A lysine flanked by valine and asparagine sat on a short loop of the target, a DUF771 domain-containing protein from Liquorilactobacillus. That loop and the glutamate-rich helices around it formed the site for a designed antibody Fv.

Target sequence: MASIINEEELKIFLRETVRDLADEMLSNELSGHTWGIDEFRKACCGGKDKPWVSTFIFAPFKKEIDVKNGGWLIPAHGKGTKFVIFAKPACEWMEENRQRIDWEARILK

Starting Fv: VH: QVQLVQSGAEVKKPGASVKVSCKASGYTFTSQFLHWVRQAPGQGLEWMGYIKFSNGNTKYNEKFKGKATMTSDTSASTAYMELSSLRSDDTAVYYCARGKEGSNFEFEYWGQGTTVTVSS VL: DIVMTQSPSTLSASVGDRVTITCKASQSDDDNLAWYQQKPGKAPKLLISDVSKLQSGVPSRFSGSGSGTEFTLTISSLQPDDFATYFCQQSYNQIVTFGQGTKLEIK

A model of the two together, with the target as the first chain:
């Protein structure tokens, strides 16, 4: 015999279902997309500026994240060259690894 | 602490296939690479390839393309390697390995090895 | 792809000896060379990463050096626990290559 679902339980179930679907759709939208450092820092780094992201994320984790090492970052190699970031794997890596980053670090003058 | 636990020893006949598993436990990131390395009796180490847990992407040593198939089940933290059309020279110990923190390719963590014996 | 050539293939030495194992790469790459120790019936153990960086728990008698295409592992004073097979390893464009191994035997 099917249970009668009260209105409050149904609302909770629907909210959770919609949230899960929206998260899956967002993850799928990033597939195949590339970012510059401006998109990456805003999406994954709380708006930390470019020198900060380069110093405290890109440099310390180079052996993990550089595409040469199977990662998601093509580094900038000089004037006129920009960072290229594979958006989906970068977000996945940041989700798993943000506790390894010293978010309070500062560049010394 | 990170541990890699592999499935048990296998004895197979030529022409059969075998599927070896490697379960990662402890603190393991899905962005990590899981590598397979073989060692034939009395021989050195041969890298076979890797699979990335987060997306299932693989890279194979050319020598093992068509012989080995790597898959993963991220929800179970388990990687698999299937060897097809087994021959006697596929007899070896097969290791899974994972890089140290901060490096995908310097293997700090190793499974105990799975001995696959192919005999008629 | 990189070929790693290790020498010697076998080394006989006594406790207390200084031993050196050499690894040559067929082409220059990053200084990302690693050294492993393997005892019979056991998985390899990472000793040294980044050419010269000693891993936690590895005795200070082990050291690594080199650059470009030539690298060495040195054991400054051989101990009974050091008799094992040693492998160098490097990666290039996500391809991993091991040296053939050096078996270190007690004299």
């Amino acid at each position: 015999m099917a249970s009668i679902i009260n209105e409050e339980e149904l609302k909770i179930f629907l909210r959770e279902t919609v949230r899960d679907l929206a998260d899956e759709m967002l993850s799928n939208e990033l597939s195949g997309h590339t970012w510059g450092i401006d998109e990456f820092r805003k999406a994954c780094c709380g708006g930390k500026d470019k020198p900060w992201v380069s110093t405290f994320i890109f440099a310390p984790f180079k052996k993990e994240i550089d595409v040469k090492n199977g990662g998601w970052l093509i580094p900038a190699h000089g004037k006129g060259t920009k960072f290229v970031i594979f958006a989906k794997p970068a977000c996945e890596w940041m989700e798993e690894n943000r506790q390894r980053i010293d978010w309070e670090a500062r560049i010394l003058k | 602490q990170v541990q890699l636990v592999q499935s048990g020893a296998e004895v197979k006949k030529p022409g059969a296939s075998v599927k070896v598993s490697c379960k990662a436990s402890g603190y393991t990131f899905t962005s990590q690479f899981l590598h397979w390395v073989r060692q034939a009796p009395g021989q050195g180490l041969e890298w076979m390839g890797y699979i990335k847990f987060s997306n299932g992407n693989t890279k194979y040593n050319e020598k093992f393309k068509g012989k080995a198939t790597m898959t993963s089940d991220t929800s179970a933290s388990t990687a698999y390697m299937e060897l097809s059309s087994l021959r006697s020279d596929d007899t070896a110990v097969y290791y899974c390995a994972r890089g140290k923190e901060g490096s995908n390719f310097e293997f700090e963590y190793w499974g105990q090895g799975t001995t696959v014996t192919v005999s008629s | 792809d990189i070929v790693m050539t290790q020498s010697p293939s076998t080394l006989s030495a006594s406790v207390g000896d200084r031993v050196t194992i050499t690894c040559k790469a067929s082409q220059s790459d990053d200084d990302n060379l690693a050294w492993y120790q393997q005892k019979p019936g056991k998985a390899p153990k990472l000793l040294i990463s980044d050419v010269s960086k000693l891993q936690s728990g590895v005795p200070s008698r082990f050291s690594g050096s080199g650059s470009g295409t030539e690298f060495t592992l040195t054991i400054s004073s051989l101990q009974p626990d050091d008799f094992a097979t040693y492998f160098c390893q490097q990666s290039y464009n996500q391809i991993v290559t091991f040296g053939q191994g050096t078996k270190l035997e007690i004299k």

All structures and changes in binding came from computation, not measurement. Binder residues are marked VH or VL, and unmarked residues belong to the target. Numbering runs sequentially along each chain, without an antibody scheme. Each round was built on and compared with the reference, meaning the best design so far.

Round 1 paired VH Ser54Asp with VH Glu106Gln. The serine only grazed Glu92, while the glutamate formed a salt bridge with Lys63. The predicted outcome was a loss of binding, so the starting Fv remained the reference. No reliable pose emerged. Placing an acid near Glu92 or removing a charged partner from Lys63 could each have been responsible.

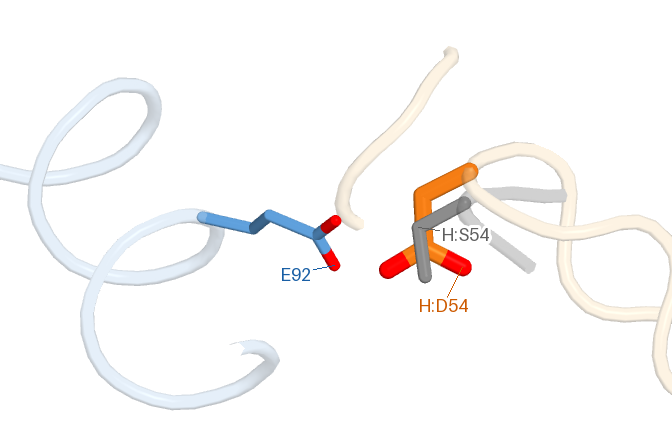
VH Ser54Asp near Glu92, with the old side chain in gray, the new one in orange and the target in blue. In every panel, a dashed line is a polar contact in that particular model; the description keeps to bonds found in a majority of the models.

Round 2 tried VH Phe33Arg and VH Asn104Tyr. The phenylalanine rested on Gly70, and the asparagine hydrogen-bonded to the backbone of Glu64 and Asn69. The prediction read as a gain in affinity, and both edits entered the reference. VH Arg33 now hydrogen-bonded to the Gly70 backbone, VH Tyr104 lay against Glu64, and VH Ser31 gained a hydrogen bond to Asn97. Glycine leaves its backbone accessible, which may have suited a long donor like arginine, though neither edit was tested alone.

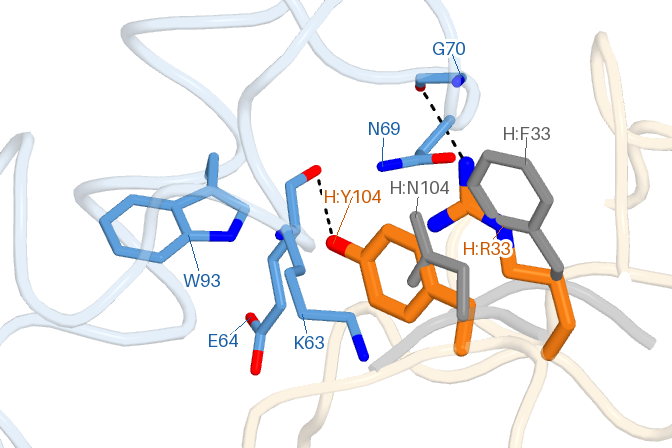
VH Asn104Tyr and VH Phe33Arg with Lys63, Glu64, Asn69, Gly70 and Trp93.

Round 3 combined VH Asn57Tyr, at a position without a stable contact, and VH Glu101Met, replacing the salt-bridge partner of Arg100. Had they been adopted, the target was expected to be held more weakly, so both were dropped. In a shifted pose, the tyrosine leaned on Glu24 and the methionine on Arg100, while VH Gly102 and VH Tyr104 lost hold of Glu64. Nonpolar packing was probably a poor substitute for the charge pair.

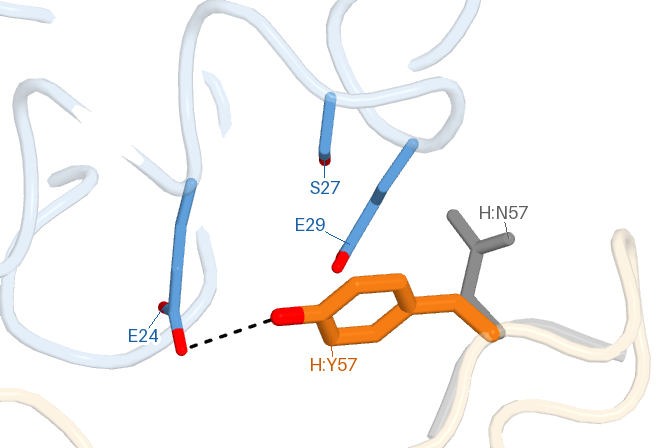
VH Asn57Tyr near Glu24, Ser27 and Glu29, with the old binder laid onto the new pose.

Round 4 put VH Glu101Met with VH Glu108Ala. The first glutamate paired with Arg100, and the second had no lasting target contact. This amounted to a large downgrade to predicted binding, and the reference stood. The variant could not be placed reliably. Losing the Arg100 bridge was again a plausible cause, perhaps compounded by a change in the shape or charge of CDR-H3.

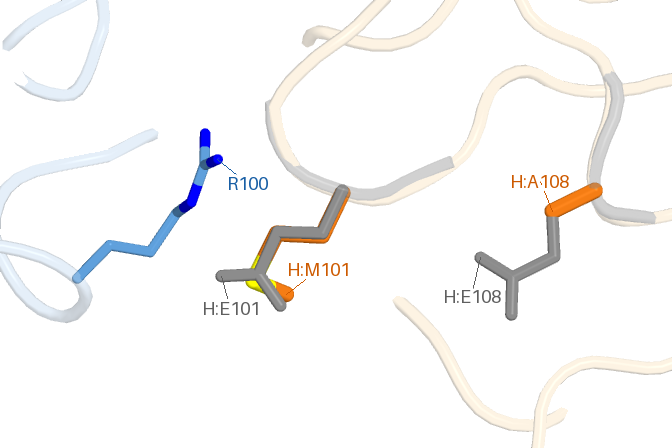
VH Glu101Met and VH Glu108Ala with Arg100, the variant laid onto the earlier pose.

Round 5 made VH Ser54Lys and VH Tyr104Arg. In the reference, the serine hydrogen-bonded to Glu96 and the tyrosine lay against Glu64. Modelled binding after these edits was sharply reduced, and neither was kept. With no dependable pose, the cause stayed unclear, but adding positive charges near target glutamates was evidently not enough.

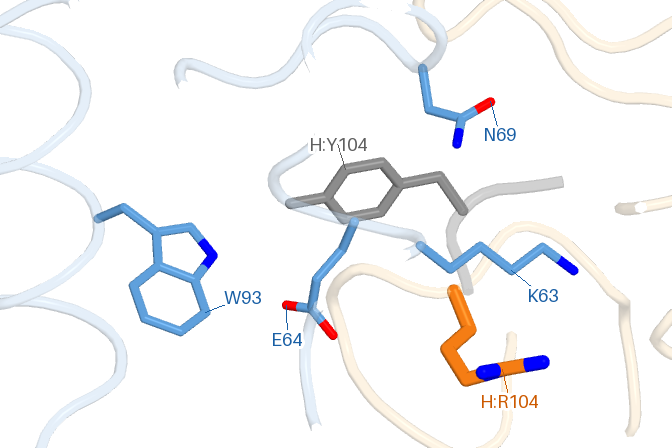
VH Tyr104Arg with Lys63, Glu64, Asn69 and Trp93.

Round 6 introduced VH Ser31Asn and VH Phe105Gln, where the serine had hydrogen-bonded to Asn97 and the phenylalanine had covered Asn69. The computed outcome was a large loss of binding, and both were discarded. No trustworthy pose was found. A flexible polar chain may have failed to replace the flat ring, or the larger asparagine may have crowded its neighbors.

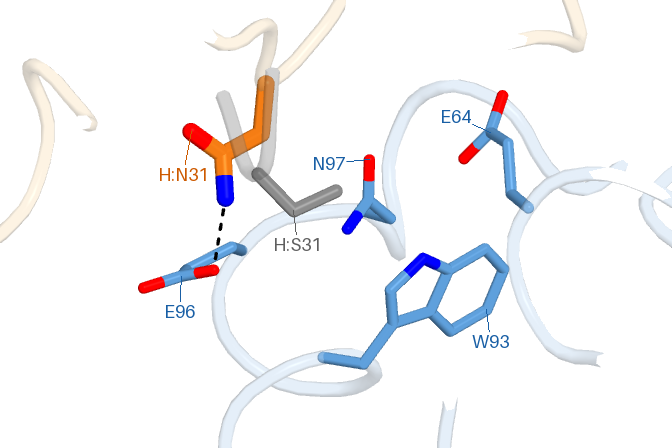
VH Ser31Asn with Glu64, Trp93, Glu96 and Asn97.

Round 7 joined VH Asn57Tyr to VL Asn93Tyr. The VH asparagine had no consistent partner, and the VL one only brushed Lys68. The calculation pointed to a gain in affinity, and this variant became the reference. The pose moved, setting VH Tyr57 against Glu24 and Asn28, and VL Tyr93 against Leu21 and Lys68. The rings probably added buried surface where the shorter side chains had offered little, outweighing lost hydrogen bonds to Asn97 and Glu64.

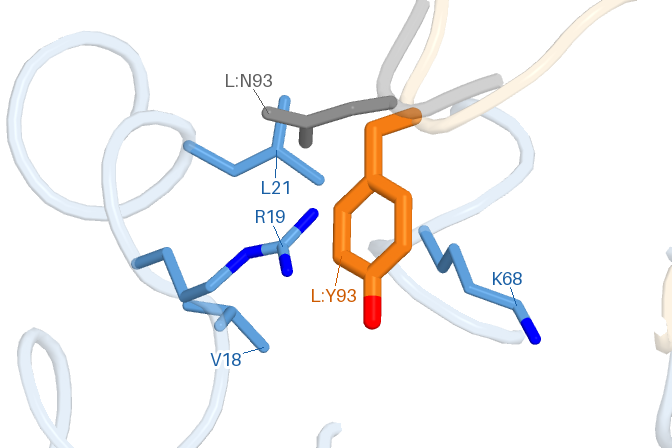
VL Asn93Tyr near Val18, Arg19, Leu21 and Lys68, with the old binder laid onto the new pose.

Round 8 tested VH Arg33Gly and VL Asn32Lys. The arginine lay on Gly70 and bonded to its backbone, while the asparagine hydrogen-bonded to Lys63 and Asn69. With these edits, the target was predicted to be held far more weakly, and they were rejected. No convincing pose resulted. Glycine could not supply the arginine's reach, and the new lysine may have repelled Lys63.

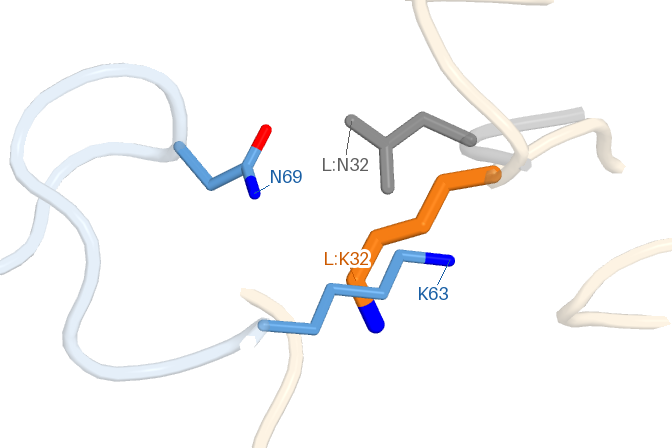
VL Asn32Lys near Lys63 and Asn69, the variant laid onto the earlier pose.

Round 9 made VL Leu33Phe and VL Ser91Ala, at positions with no regular target contact. The pair counted as an upgrade to modelled binding and was carried forward. Neither new residue engaged the target, but the pose shifted and Glu29 gained a salt bridge with VH Lys52, a hydrogen bond with VH Asn55 and packing from VH Tyr57. The effect was presumably indirect, perhaps through the seating of the VL loops.

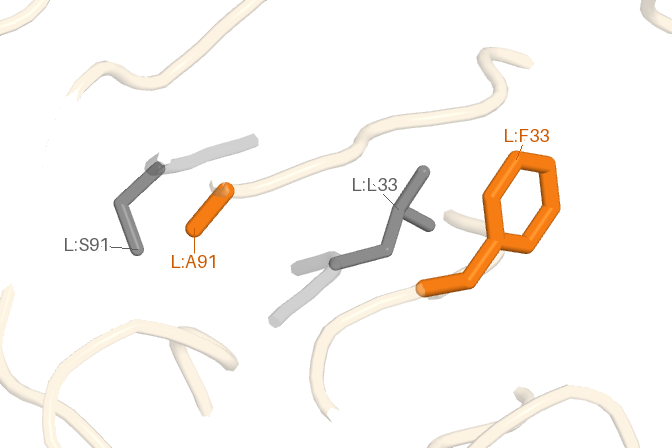
VL Leu33Phe and VL Ser91Ala, with no target residue close enough to draw.

Round 10 paired VH Asn55Tyr with VL Tyr92Asn. The asparagine hydrogen-bonded to Glu29, and the tyrosine had no stable target partner. Predicted binding afterward was reduced, leaving the reference unchanged. VH Tyr55 touched Glu29 and Glu92 and hydrogen-bonded to the latter, while VL Asn92 stayed unengaged. However, VH Tyr57 left Glu29 and VL Gln94 lost a hydrogen bond to Glu24, so the new contacts may have displaced better ones.

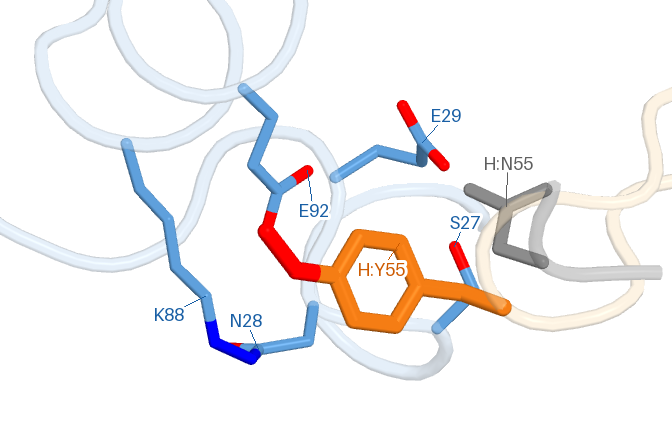
VH Asn55Tyr near Ser27, Asn28, Glu29, Lys88 and Glu92, with the old binder laid onto the new pose.

Round 11 restored starting residues through VH Arg33Phe and VH Tyr104Asn. The arginine had bonded to the Gly70 backbone, and the tyrosine had rested on Glu64. The outcome was a predicted loss of binding, so the reversal was dropped. Phenylalanine covered Gly70 without a hydrogen bond, and asparagine scarcely reached Glu64 and Asn69. This suggested that the round 2 pair still mattered after the pose had moved.

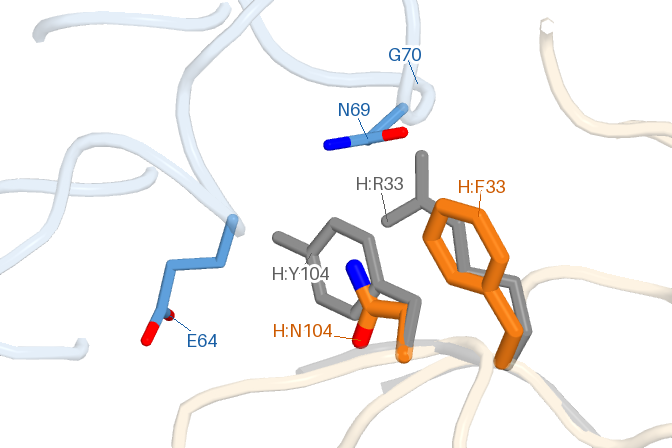
VH Arg33Phe and VH Tyr104Asn near Glu64, Asn69 and Gly70, with the old binder laid onto the new pose.

Round 12 tried VL Asp31Trp and VL Tyr92Lys. The aspartate formed a salt bridge with Lys68 and a backbone hydrogen bond to Lys63, while the tyrosine made no lasting contact. The prediction read as a loss in affinity, and neither edit was retained. Tryptophan kept the backbone bond and spread over Lys62, Lys63, Asp66 and Asn69, and the new lysine found no partner. Lys68 lost its bridges to both VL Asp31 and VL Asp29, suggesting that charge mattered more than bulk here.

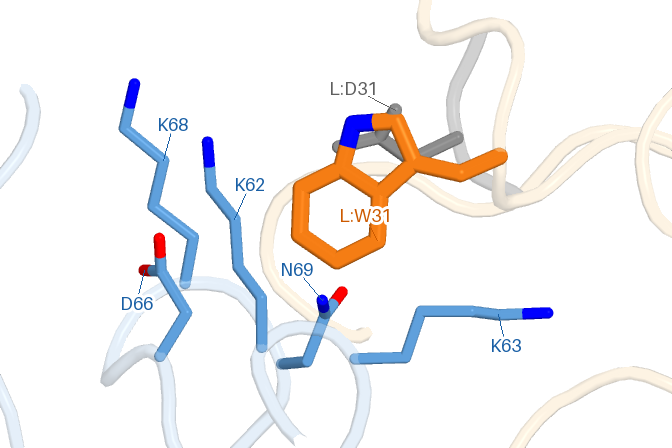
VL Asp31Trp with Lys62, Lys63, Asp66, Lys68 and Asn69.

Round 13 introduced VH Arg33Tyr and VH Tyr104His, replacing the residues that held the Gly70 backbone and lay on Glu64, respectively. Had they been adopted, the target was expected to be held much more weakly, so the reference stayed. VH Tyr33 still bonded to Gly70, but the pose shifted, VH His104 settled on Gly70 too, and VH Gly102 lost its bond to Glu64. Letting go of Glu64 was a plausible cause.

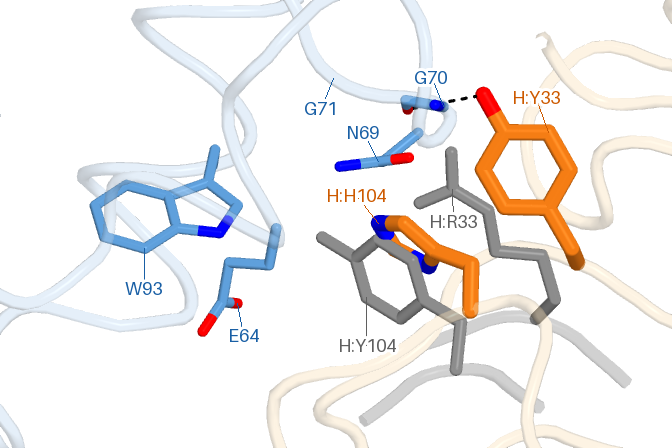
VH Tyr104His and VH Arg33Tyr with Glu64, Asn69, Gly70, Gly71 and Trp93.

Round 14 combined VH Glu101Val and VL Asp29Tyr, replacing acids paired with Arg100 and Lys68, respectively. They proved a downgrade to computed binding and were set aside. Valine merely leaned on Arg100, and the tyrosine made no stable contact. VL Asp30 took up a bridge to Lys68, but VH Glu106 lost its own to Lys63. As in rounds 3 and 4, leaving Arg100 without its acid probably contributed, although that change was never isolated.

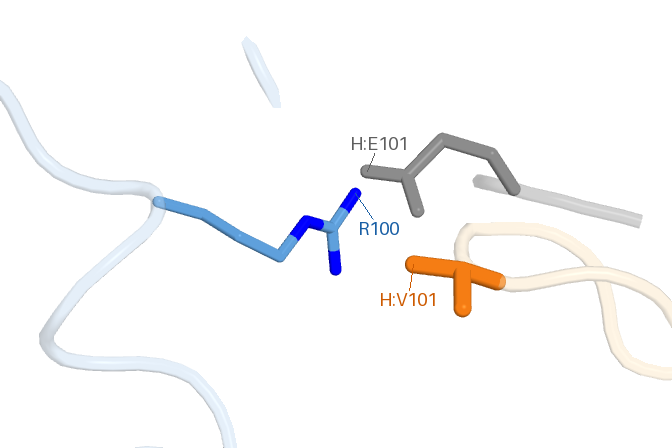
VH Glu101Val beside Arg100.

Round 15 made VH Arg33Pro and VH Tyr57Asn. The arginine bonded to the Gly70 backbone, while the tyrosine hydrogen-bonded to Glu24 and lay across Ser27 and Glu29. Predicted binding after these edits was greatly reduced, and both were rejected. Neither new residue held a contact, and in the shifted pose Glu29 lost VH Lys52 and VH Asn55. Proline may have distorted CDR-H1, and asparagine was probably too short to replace the ring.

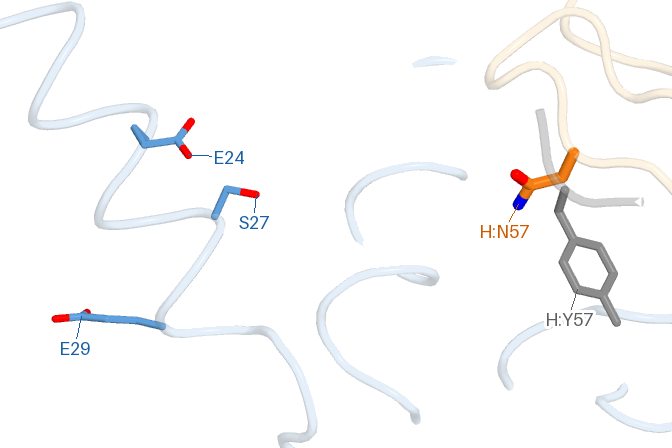
VH Tyr57Asn with Glu24, Ser27 and Glu29.

The best design overall was the reference from round 9, carrying VH Phe33Arg, VH Asn57Tyr, VH Asn104Tyr, VL Leu33Phe, VL Ser91Ala and VL Asn93Tyr. It was predicted to bind far better than the start, with moderate confidence in its interface.

Final Fv: VH: QVQLVQSGAEVKKPGASVKVSCKASGYTFTSQRLHWVRQAPGQGLEWMGYIKFSNGYTKYNEKFKGKATMTSDTSASTAYMELSSLRSDDTAVYYCARGKEGSYFEFEYWGQGTTVTVSS VL: DIVMTQSPSTLSASVGDRVTITCKASQSDDDNFAWYQQKPGKAPKLLISDVSKLQSGVPSRFSGSGSGTEFTLTISSLQPDDFATYFCQQAYYQIVTFGQGTKLEIK

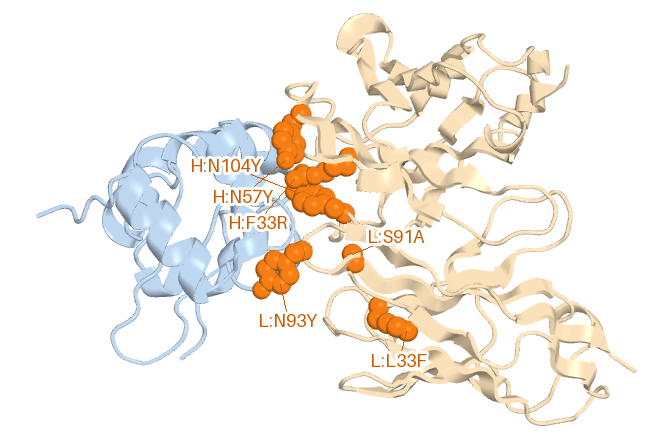
The final complex, with the target in pale blue, the binder in pale orange and side chains that differ from the start as orange spheres.

Since edits always came in pairs, preferences at single positions remained inferences. The predictions favored acids facing the target's basic residues: VH Glu101 at Arg100, VH Glu106 and VL Asp50 at Lys63, and VL Asp29 and VL Asp31 at Lys68. They also favored a long donor, VH Arg33, at the Gly70 backbone, and lysines at VH 52 and VH 59 opposite Glu29 and Glu24. Aromatic rings supplied much of the packing, with VH Tyr57 on Ser27 and Glu29, VH Tyr104 on Glu64, VH Phe105 on Asn69, and VL Tyr93 on Val18, Asp20 and Lys68. VL Phe33 and VL Ala91 together seemed to help indirectly. The predictions disfavored trading salt bridges for nonpolar bulk, shortening VH Arg33, and enlarging the hydrogen-bonding asparagines at VH 55 and VL 32.